User: The target is an acyl carrier protein from Eubacteriales, possibly just one domain of it, and the binder is a nanobody.

Target: MEVFTMVFEKVKHTIMDILGIPKDEILLESHLYDELDADSLDLSQIILELENTYKIEIENEDIANFETVEDIVKHVESKLS

Starting nanobody: DVQLQESGGGLVQAGGSLRLSCAASGSVDSFQSMGWWRQAPGKEREFVARILQKGAIRLADSVKGRFTISIDSAENTLALQMNRLKPEDTAVYYCFAFDGAEYWGQGTQVTVSS

The predicted pose of the binder on its target:
Amino acid sequence: MEVFTMVFEKVKHTIMDILGIPKDEILLESHLYDELDADSLDLSQIILELENTYKIEIENEDIANFETVEDIVKHVESKLS
Amino acid sequence: DVQLQESGGGLVQAGGSLRLSCAASGSVDSFQSMGWWRQAPGKEREFVARILQKGAIRLADSVKGRFTISIDSAENTLALQMNRLKPEDTAVYYCFAFDGAEYWGQGTQVTVSS
């Protein structure tokens, strides 16, 4: 399984747990706020869990630019070099 | 173990309405989310509607303005009101619930004739 796919599965599971929605609703193209109904606290909790999981730091300015699930996955993948 | 049972499907003329219900063996108020997916012959299962415990609702674009999702705590059911039905709404409709695990009903057939 490729690193991108592994990161997507973890991001999906994290979103599922924090937002309380089934994993099948969560797609790479899904919009965090408009489609999945996240608020800023939800997004902060998702990011914190991913930082703890991967032992990375995600800057607030990058978080502010996240719009889709894919934005998160690509950013996390870029930190795992 | 959670059991979900759909009802209210049937045959209806285009432009008509149907109301689907989903009865749960556990309290509908205890799920983080509940909703509806559908599967037409020869197609993959597709999202229809979801309601969160906090009340936030998402509808698929193809059903916005025509379908309404709600929880009836008194009857302990999830409902889907389907108005202005079209032949392309023909499918088996599945109820789902989520509480950390996913639960699915066996489905109810909706057939919209032109």

Where is the site?

Model: Numbering sequentially along each chain, it spans the target's helical Met16, Ile18, Leu19, Asp24, Glu25, Glu35, Leu36 and Asp42, and loop residues Gly20, Ile21, Pro22, Asp37 and Asp39. Every structure and binding outcome here is computed, not measured.

User: Does p.Arg58Leu in the nanobody help or hurt?

Model: It is predicted to hurt badly. Arg58 in CDR2 lies against the target's Glu25 and Glu35, forming a salt bridge with Glu25. Leucine cannot supply that charge, and no reliable pose emerges.

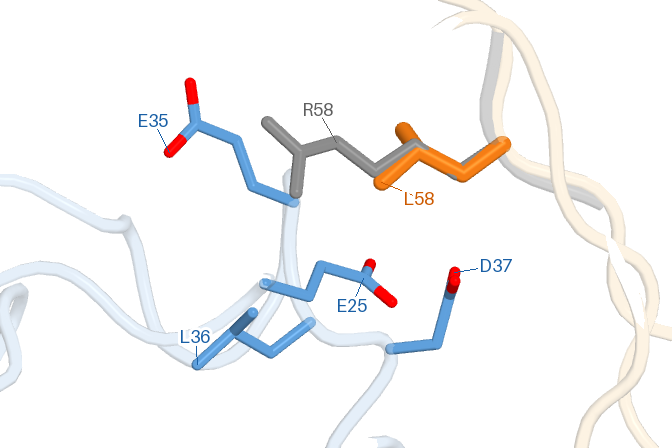
p.Arg58Leu overlaid on the earlier pose near Glu25 and Glu35, with the old side chain gray, the new orange and target residues blue. Each close-up shows one of several predicted models, with close polar atoms joined by dashes; a bond that most other predictions lack is treated as absent in the text.

User: Does p.Lys54Gly/p.Arg58Glu lose or gain affinity?

Model: It loses much predicted affinity, and its placement becomes uncertain. Lys54 in CDR2 pairs with the target's Asp42 and hydrogen-bonds to the Asp37 backbone. Removing both positive charges and adding a negative one probably suits this acidic surface poorly.

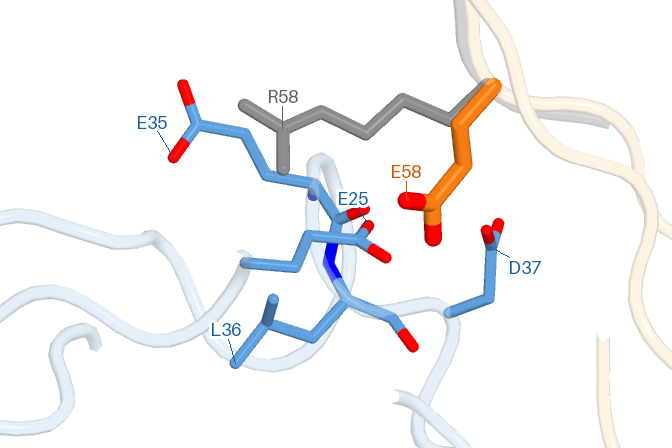
p.Arg58Glu overlaid on the earlier pose, near target Glu25 and Glu35.

User: Would p.Ser33Thr/p.Arg58Lys bind weaker or stronger?

Model: Much weaker, the prediction says, with no dependable pose. Ser33 in CDR1 hydrogen-bonds to the target's Gly20 backbone. Threonine keeps the hydroxyl and lysine the charge, but both alter shape, and either could be responsible.

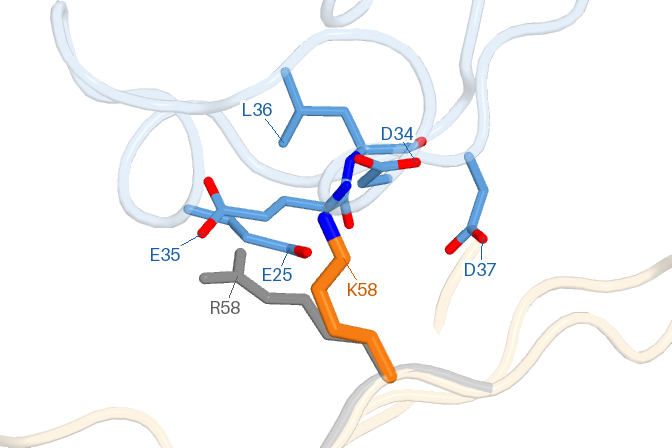
p.Arg58Lys overlaid on the earlier pose, near target Glu25 and Glu35.

User: Is p.Phe98Met a stronger or weaker binder?

Model: Stronger, as modelled, and it becomes the running best. Met98 in CDR3 touches the same target residues as phenylalanine: Met16, Gly20, Ile21 and Pro22. Its flexible chain may fit this nonpolar patch better. The binder's Trp37 also reaches the target's Glu25, and its Glu102 no longer sits near the like-charged Asp24.

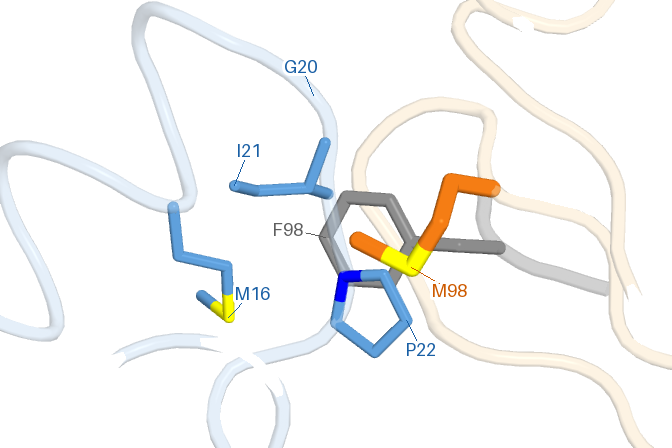
p.Phe98Met beside target Met16, Gly20, Ile21 and Pro22.

User: Explain what p.Phe96Tyr does to binding.

Model: It sharply impairs predicted binding. This CDR3 ring still meets the target's Pro22, but the added hydroxyl gains no hydrogen bond and the pose shifts. The binder's Gln32, Trp37 and Phe47 lose their contacts with Gly20, Asp24 and Glu25 respectively. New ones, including a salt bridge from its Arg45 to Glu25, apparently fail to compensate.

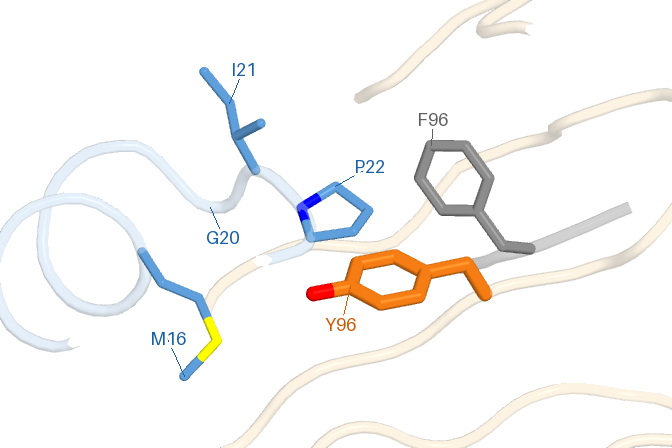
p.Phe96Tyr beside target Met16, Gly20, Ile21 and Pro22.

User: Does p.Leu52Met/p.Met98Val help or hurt?

Model: Neither, by prediction, so the running best stands. In CDR2, Met52 rests against the target's Ile21 and Asp37, which leucine only grazes. The shorter Val98 keeps Gly20 and Pro22 but loses Met16 and Ile21, and the binder's Arg50, Lys54 and Ala56 lose interactions with Asp37. Gains and losses may cancel.

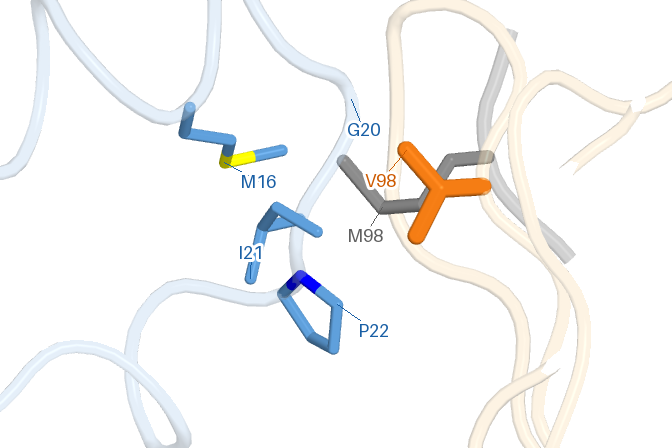
p.Met98Val beside target Met16, Gly20, Ile21 and Pro22.

User: Does p.Leu52Pro lose or gain affinity?

Model: It loses heavily in computed affinity, with no convincing pose. Leu52 only brushes the target's Leu19, Ile21 and Asp37, so lost contact explains little. Proline may distort the CDR2 backbone.

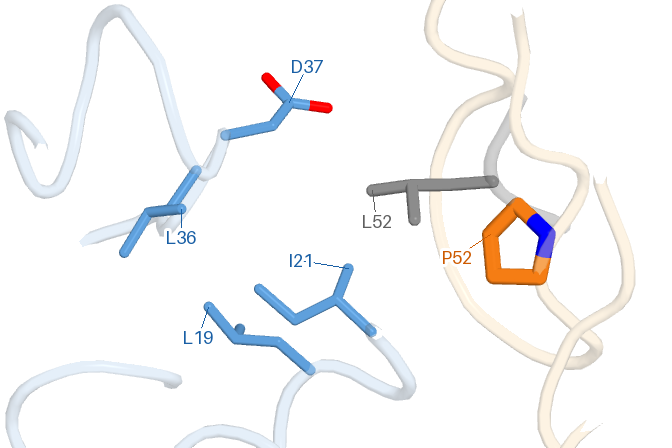
p.Leu52Pro beside target Leu19, Ile21, Leu36 and Asp37.

User: Would p.Leu52Met/p.Arg58Leu bind weaker or stronger?

Model: Stronger, in the prediction, and both changes carry forward. Met52 again meets the target's Ile21 and Asp37, while Leu58 keeps Glu35 but gives up the Glu25 salt bridge. The binder's Arg50 now lies against Glu25, though it and Lys54 lose their polar links to Asp37. Leu58 fared badly in the starting design, so Met52, Met98 or both may make that bridge dispensable.

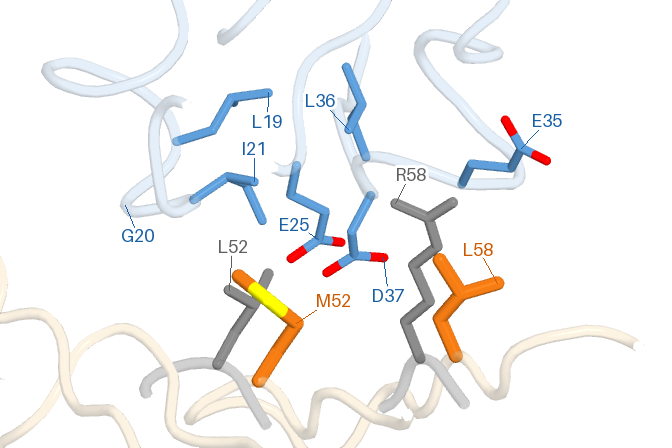
p.Leu52Met/p.Arg58Leu beside target Ile21, Glu25, Glu35 and Asp37.

User: Is p.Glu102Ile a stronger or weaker binder?

Model: Far weaker, as computed, and the pose is unresolved. Glu102 in CDR3 touches the target's Pro22 and hydrogen-bonds to the Lys23 backbone. A branched, nonpolar side chain may fit this edge poorly.

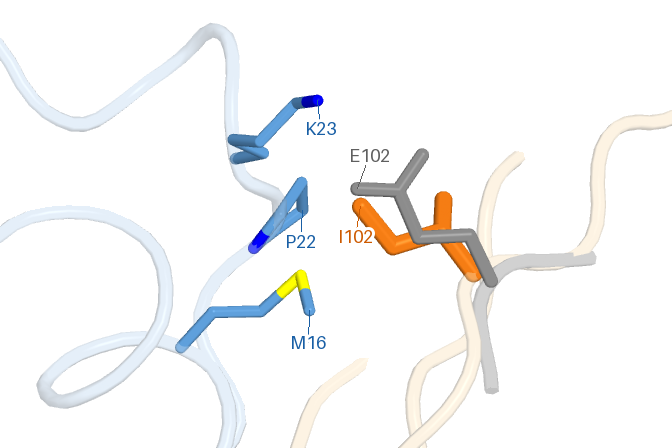
p.Glu102Ile overlaid on the earlier pose, near target Pro22 and Lys23.

User: Explain what p.Gln32Phe/p.Arg50His does to binding.

Model: It severely impairs modelled binding, leaving no trustworthy pose. Gln32 in CDR1 rests on the target's Gly20. Arg50 in CDR2 touches Ile21, pairs with Glu25 and hydrogen-bonds to the Glu35 backbone. Shorter, mostly neutral histidine is unlikely to do all that, though phenylalanine's bulk may also matter.

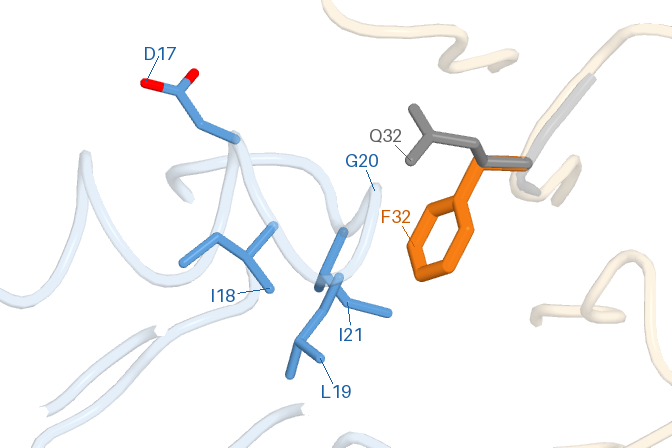
p.Gln32Phe overlaid on the earlier pose, near target Ile18, Leu19 and Gly20.

User: Does p.Ser33Gly help or hurt?

Model: It is expected to hurt greatly, with no settled pose. Glycine lacks serine's hydroxyl and may loosen CDR1, suggesting that the hydrogen bond to the target's Gly20 backbone is an anchor.

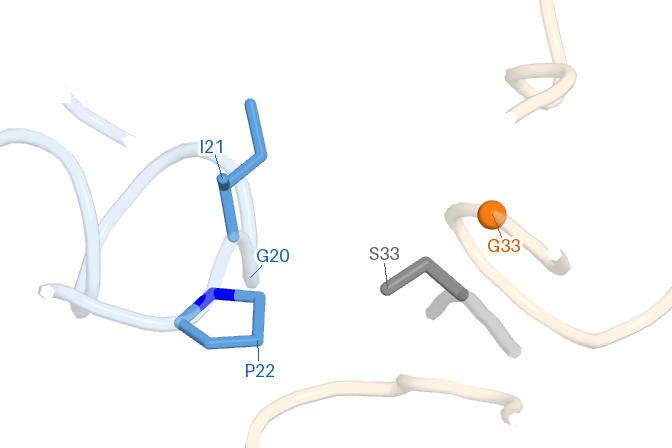
p.Ser33Gly beside target Gly20, Ile21 and Pro22.

User: Does p.Gln32Leu/p.Ser33Thr lose or gain affinity?

Model: Predicted affinity falls steeply, and the docking is uncertain. Both original residues meet the target's Gly20. Leucine removes a polar amide and threonine adds a methyl that might crowd the loop, but their effects cannot be separated.

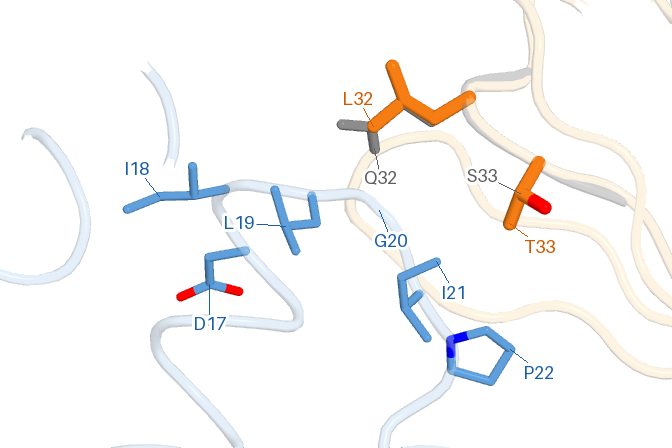
p.Gln32Leu/p.Ser33Thr overlaid on the earlier pose, near target Ile18, Gly20 and Pro22.

User: Would p.Arg50Lys/p.Glu102Tyr bind weaker or stronger?

Model: Much weaker, as modelled, without a credible pose. Lysine stays positive but may not span the target's Glu25 and Glu35 as arginine's broad tip does. Tyrosine also replaces Glu102 with a large ring beside Pro22 and Lys23, so the cause is ambiguous.

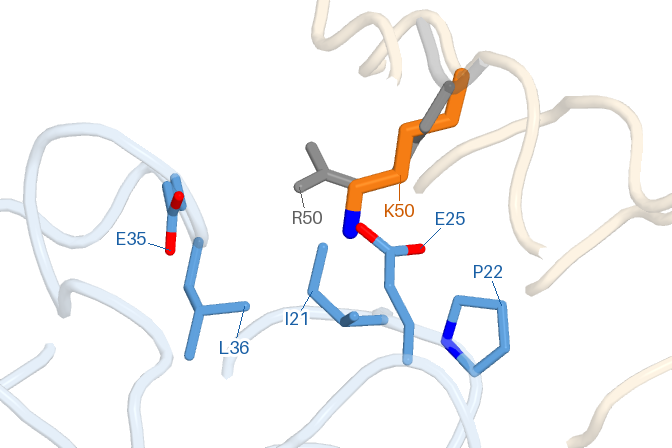
p.Arg50Lys overlaid on the earlier pose, near target Ile21, Glu25 and Glu35.

User: Is p.Arg50Gly a stronger or weaker binder?

Model: Far weaker, by prediction, with no clear placement. This single change removes the side chain linking the target's Ile21, Glu25 and Glu35, which suggests that Arg50 is central.

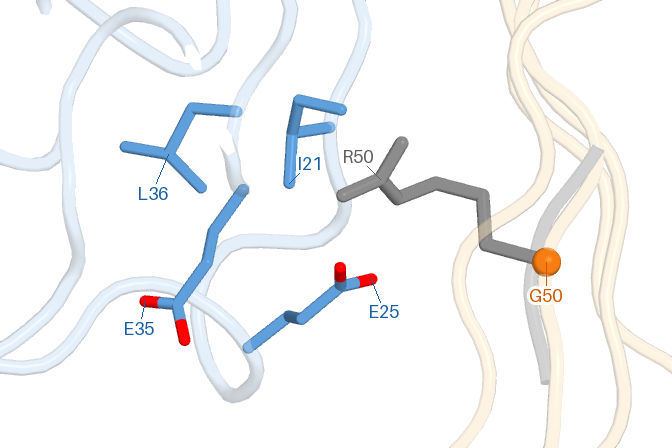
p.Arg50Gly overlaid on the earlier pose, near target Ile21, Glu25 and Glu35.

User: Explain what p.Leu58Arg/p.Met98Tyr does to binding.

Model: It greatly impairs computed binding. Leu58 touches the target's Glu35, but the restored arginine finds no lasting partner. Tyr98 reaches Met16 and Gly20 while losing methionine's contacts with Ile21 and Pro22, perhaps because the ring is too rigid. The binder's Met52 also leaves Asp37, and its Arg50 lies less closely against Glu25.

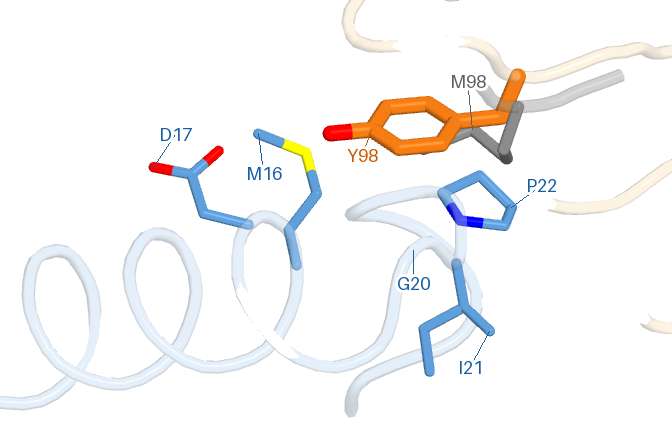
p.Met98Tyr beside target Met16, Gly20, Ile21 and Pro22.

User: Does p.Phe96Tyr/p.Glu102Gly help or hurt?

Model: It is predicted to help, giving a new running best. Tyr96 keeps the target's Pro22 and now touches and hydrogen-bonds to Glu25, while Gly102 gives up Pro22 and Lys23. New hydrogen bonds also join the binder's Trp37 to Glu25 and its Gln32 to the Ile18 backbone. Tyr96 fared badly earlier, so Gly102 may give it room, although positions 52 and 58 also differ now.

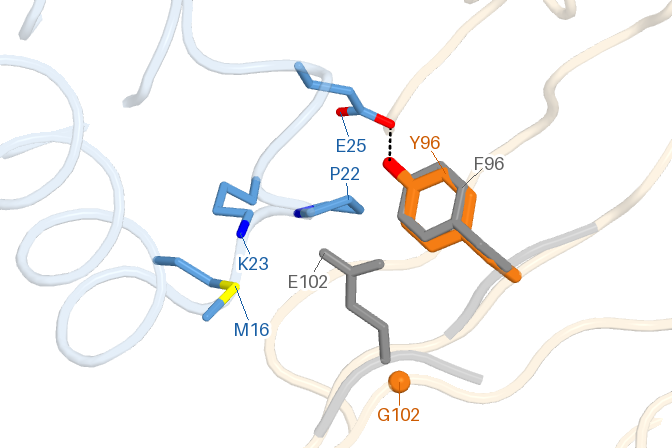
p.Phe96Tyr/p.Glu102Gly beside target Met16, Pro22, Lys23 and Glu25.

User: Does p.Gln32Tyr/p.Ser33Thr lose or gain affinity?

Model: It loses much of its predicted affinity, and no firm pose appears. The changes put at risk Gln32's hydrogen bond to the target's Ile18 and Ser33's to Gly20. Every Thr33 variant fares badly, but always alongside another change.

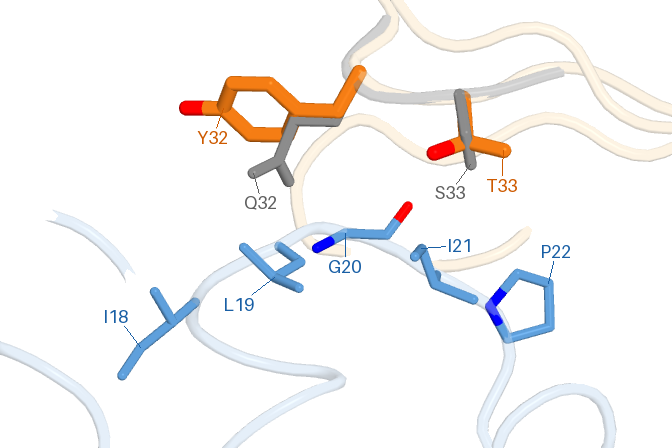
p.Gln32Tyr/p.Ser33Thr overlaid on the earlier pose, near target Ile18 and Gly20.

User: Would p.Arg50His/p.Met98Thr bind weaker or stronger?

Model: Much weaker, the prediction says, with the pose undetermined. Histidine probably forfeits Arg50's links to the target's Glu25 and Glu35, while small, polar threonine may cover Met16, Gly20 and Pro22 less well than methionine. Either could contribute.

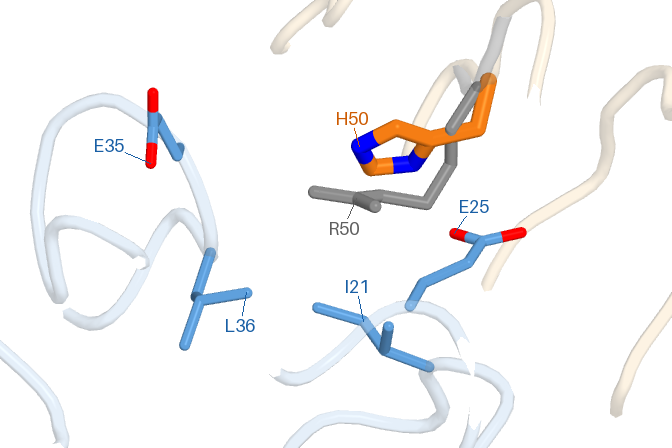
p.Arg50His overlaid on the earlier pose, near target Ile21, Glu25 and Glu35.

User: Which design is best overall?

Model: The one carrying p.Leu52Met/p.Arg58Leu/p.Phe96Tyr/p.Phe98Met/p.Glu102Gly. Its predicted binding is far better than the starting design's, though confidence in the interface is only moderate.

Final nanobody: DVQLQESGGGLVQAGGSLRLSCAASGSVDSFQSMGWWRQAPGKEREFVARIMQKGAILLADSVKGRFTISIDSAENTLALQMNRLKPEDTAVYYCYAMDGAGYWGQGTQVTVSS

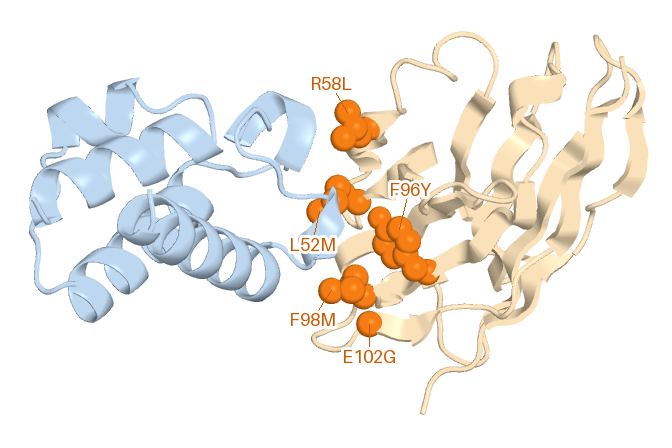
The whole final complex, with the target pale blue, the binder pale orange and side chains that differ from the start as orange spheres.

User: What does this target want from a binder?

Model: The predictions favor polar anchors around a nonpolar patch. Keep the binder's Arg50 for the target's Glu25 and Glu35, and Ser33 for the Gly20 backbone. Gln32 and Lys54, which ends up paired with the target's Asp39, look worth keeping, though neither is changed alone.

They favor flexible methionine at binder position 98, over Met16, Gly20 and Pro22, and in combination at 52, against Ile21 and Asp37. Framework Trp37 and Phe47 meet the target's Glu25, as does Tyr96. Both Tyr96 and Leu58 depend on context, so keep them with their respective partners, Gly102 and Met52.

They disfavor proline at 52, glycine at 33 or 50, isoleucine at 102 and, less certainly, rings at 32 or 98. Although the target is acidic, a well-placed side chain appears to matter more than extra positive charge.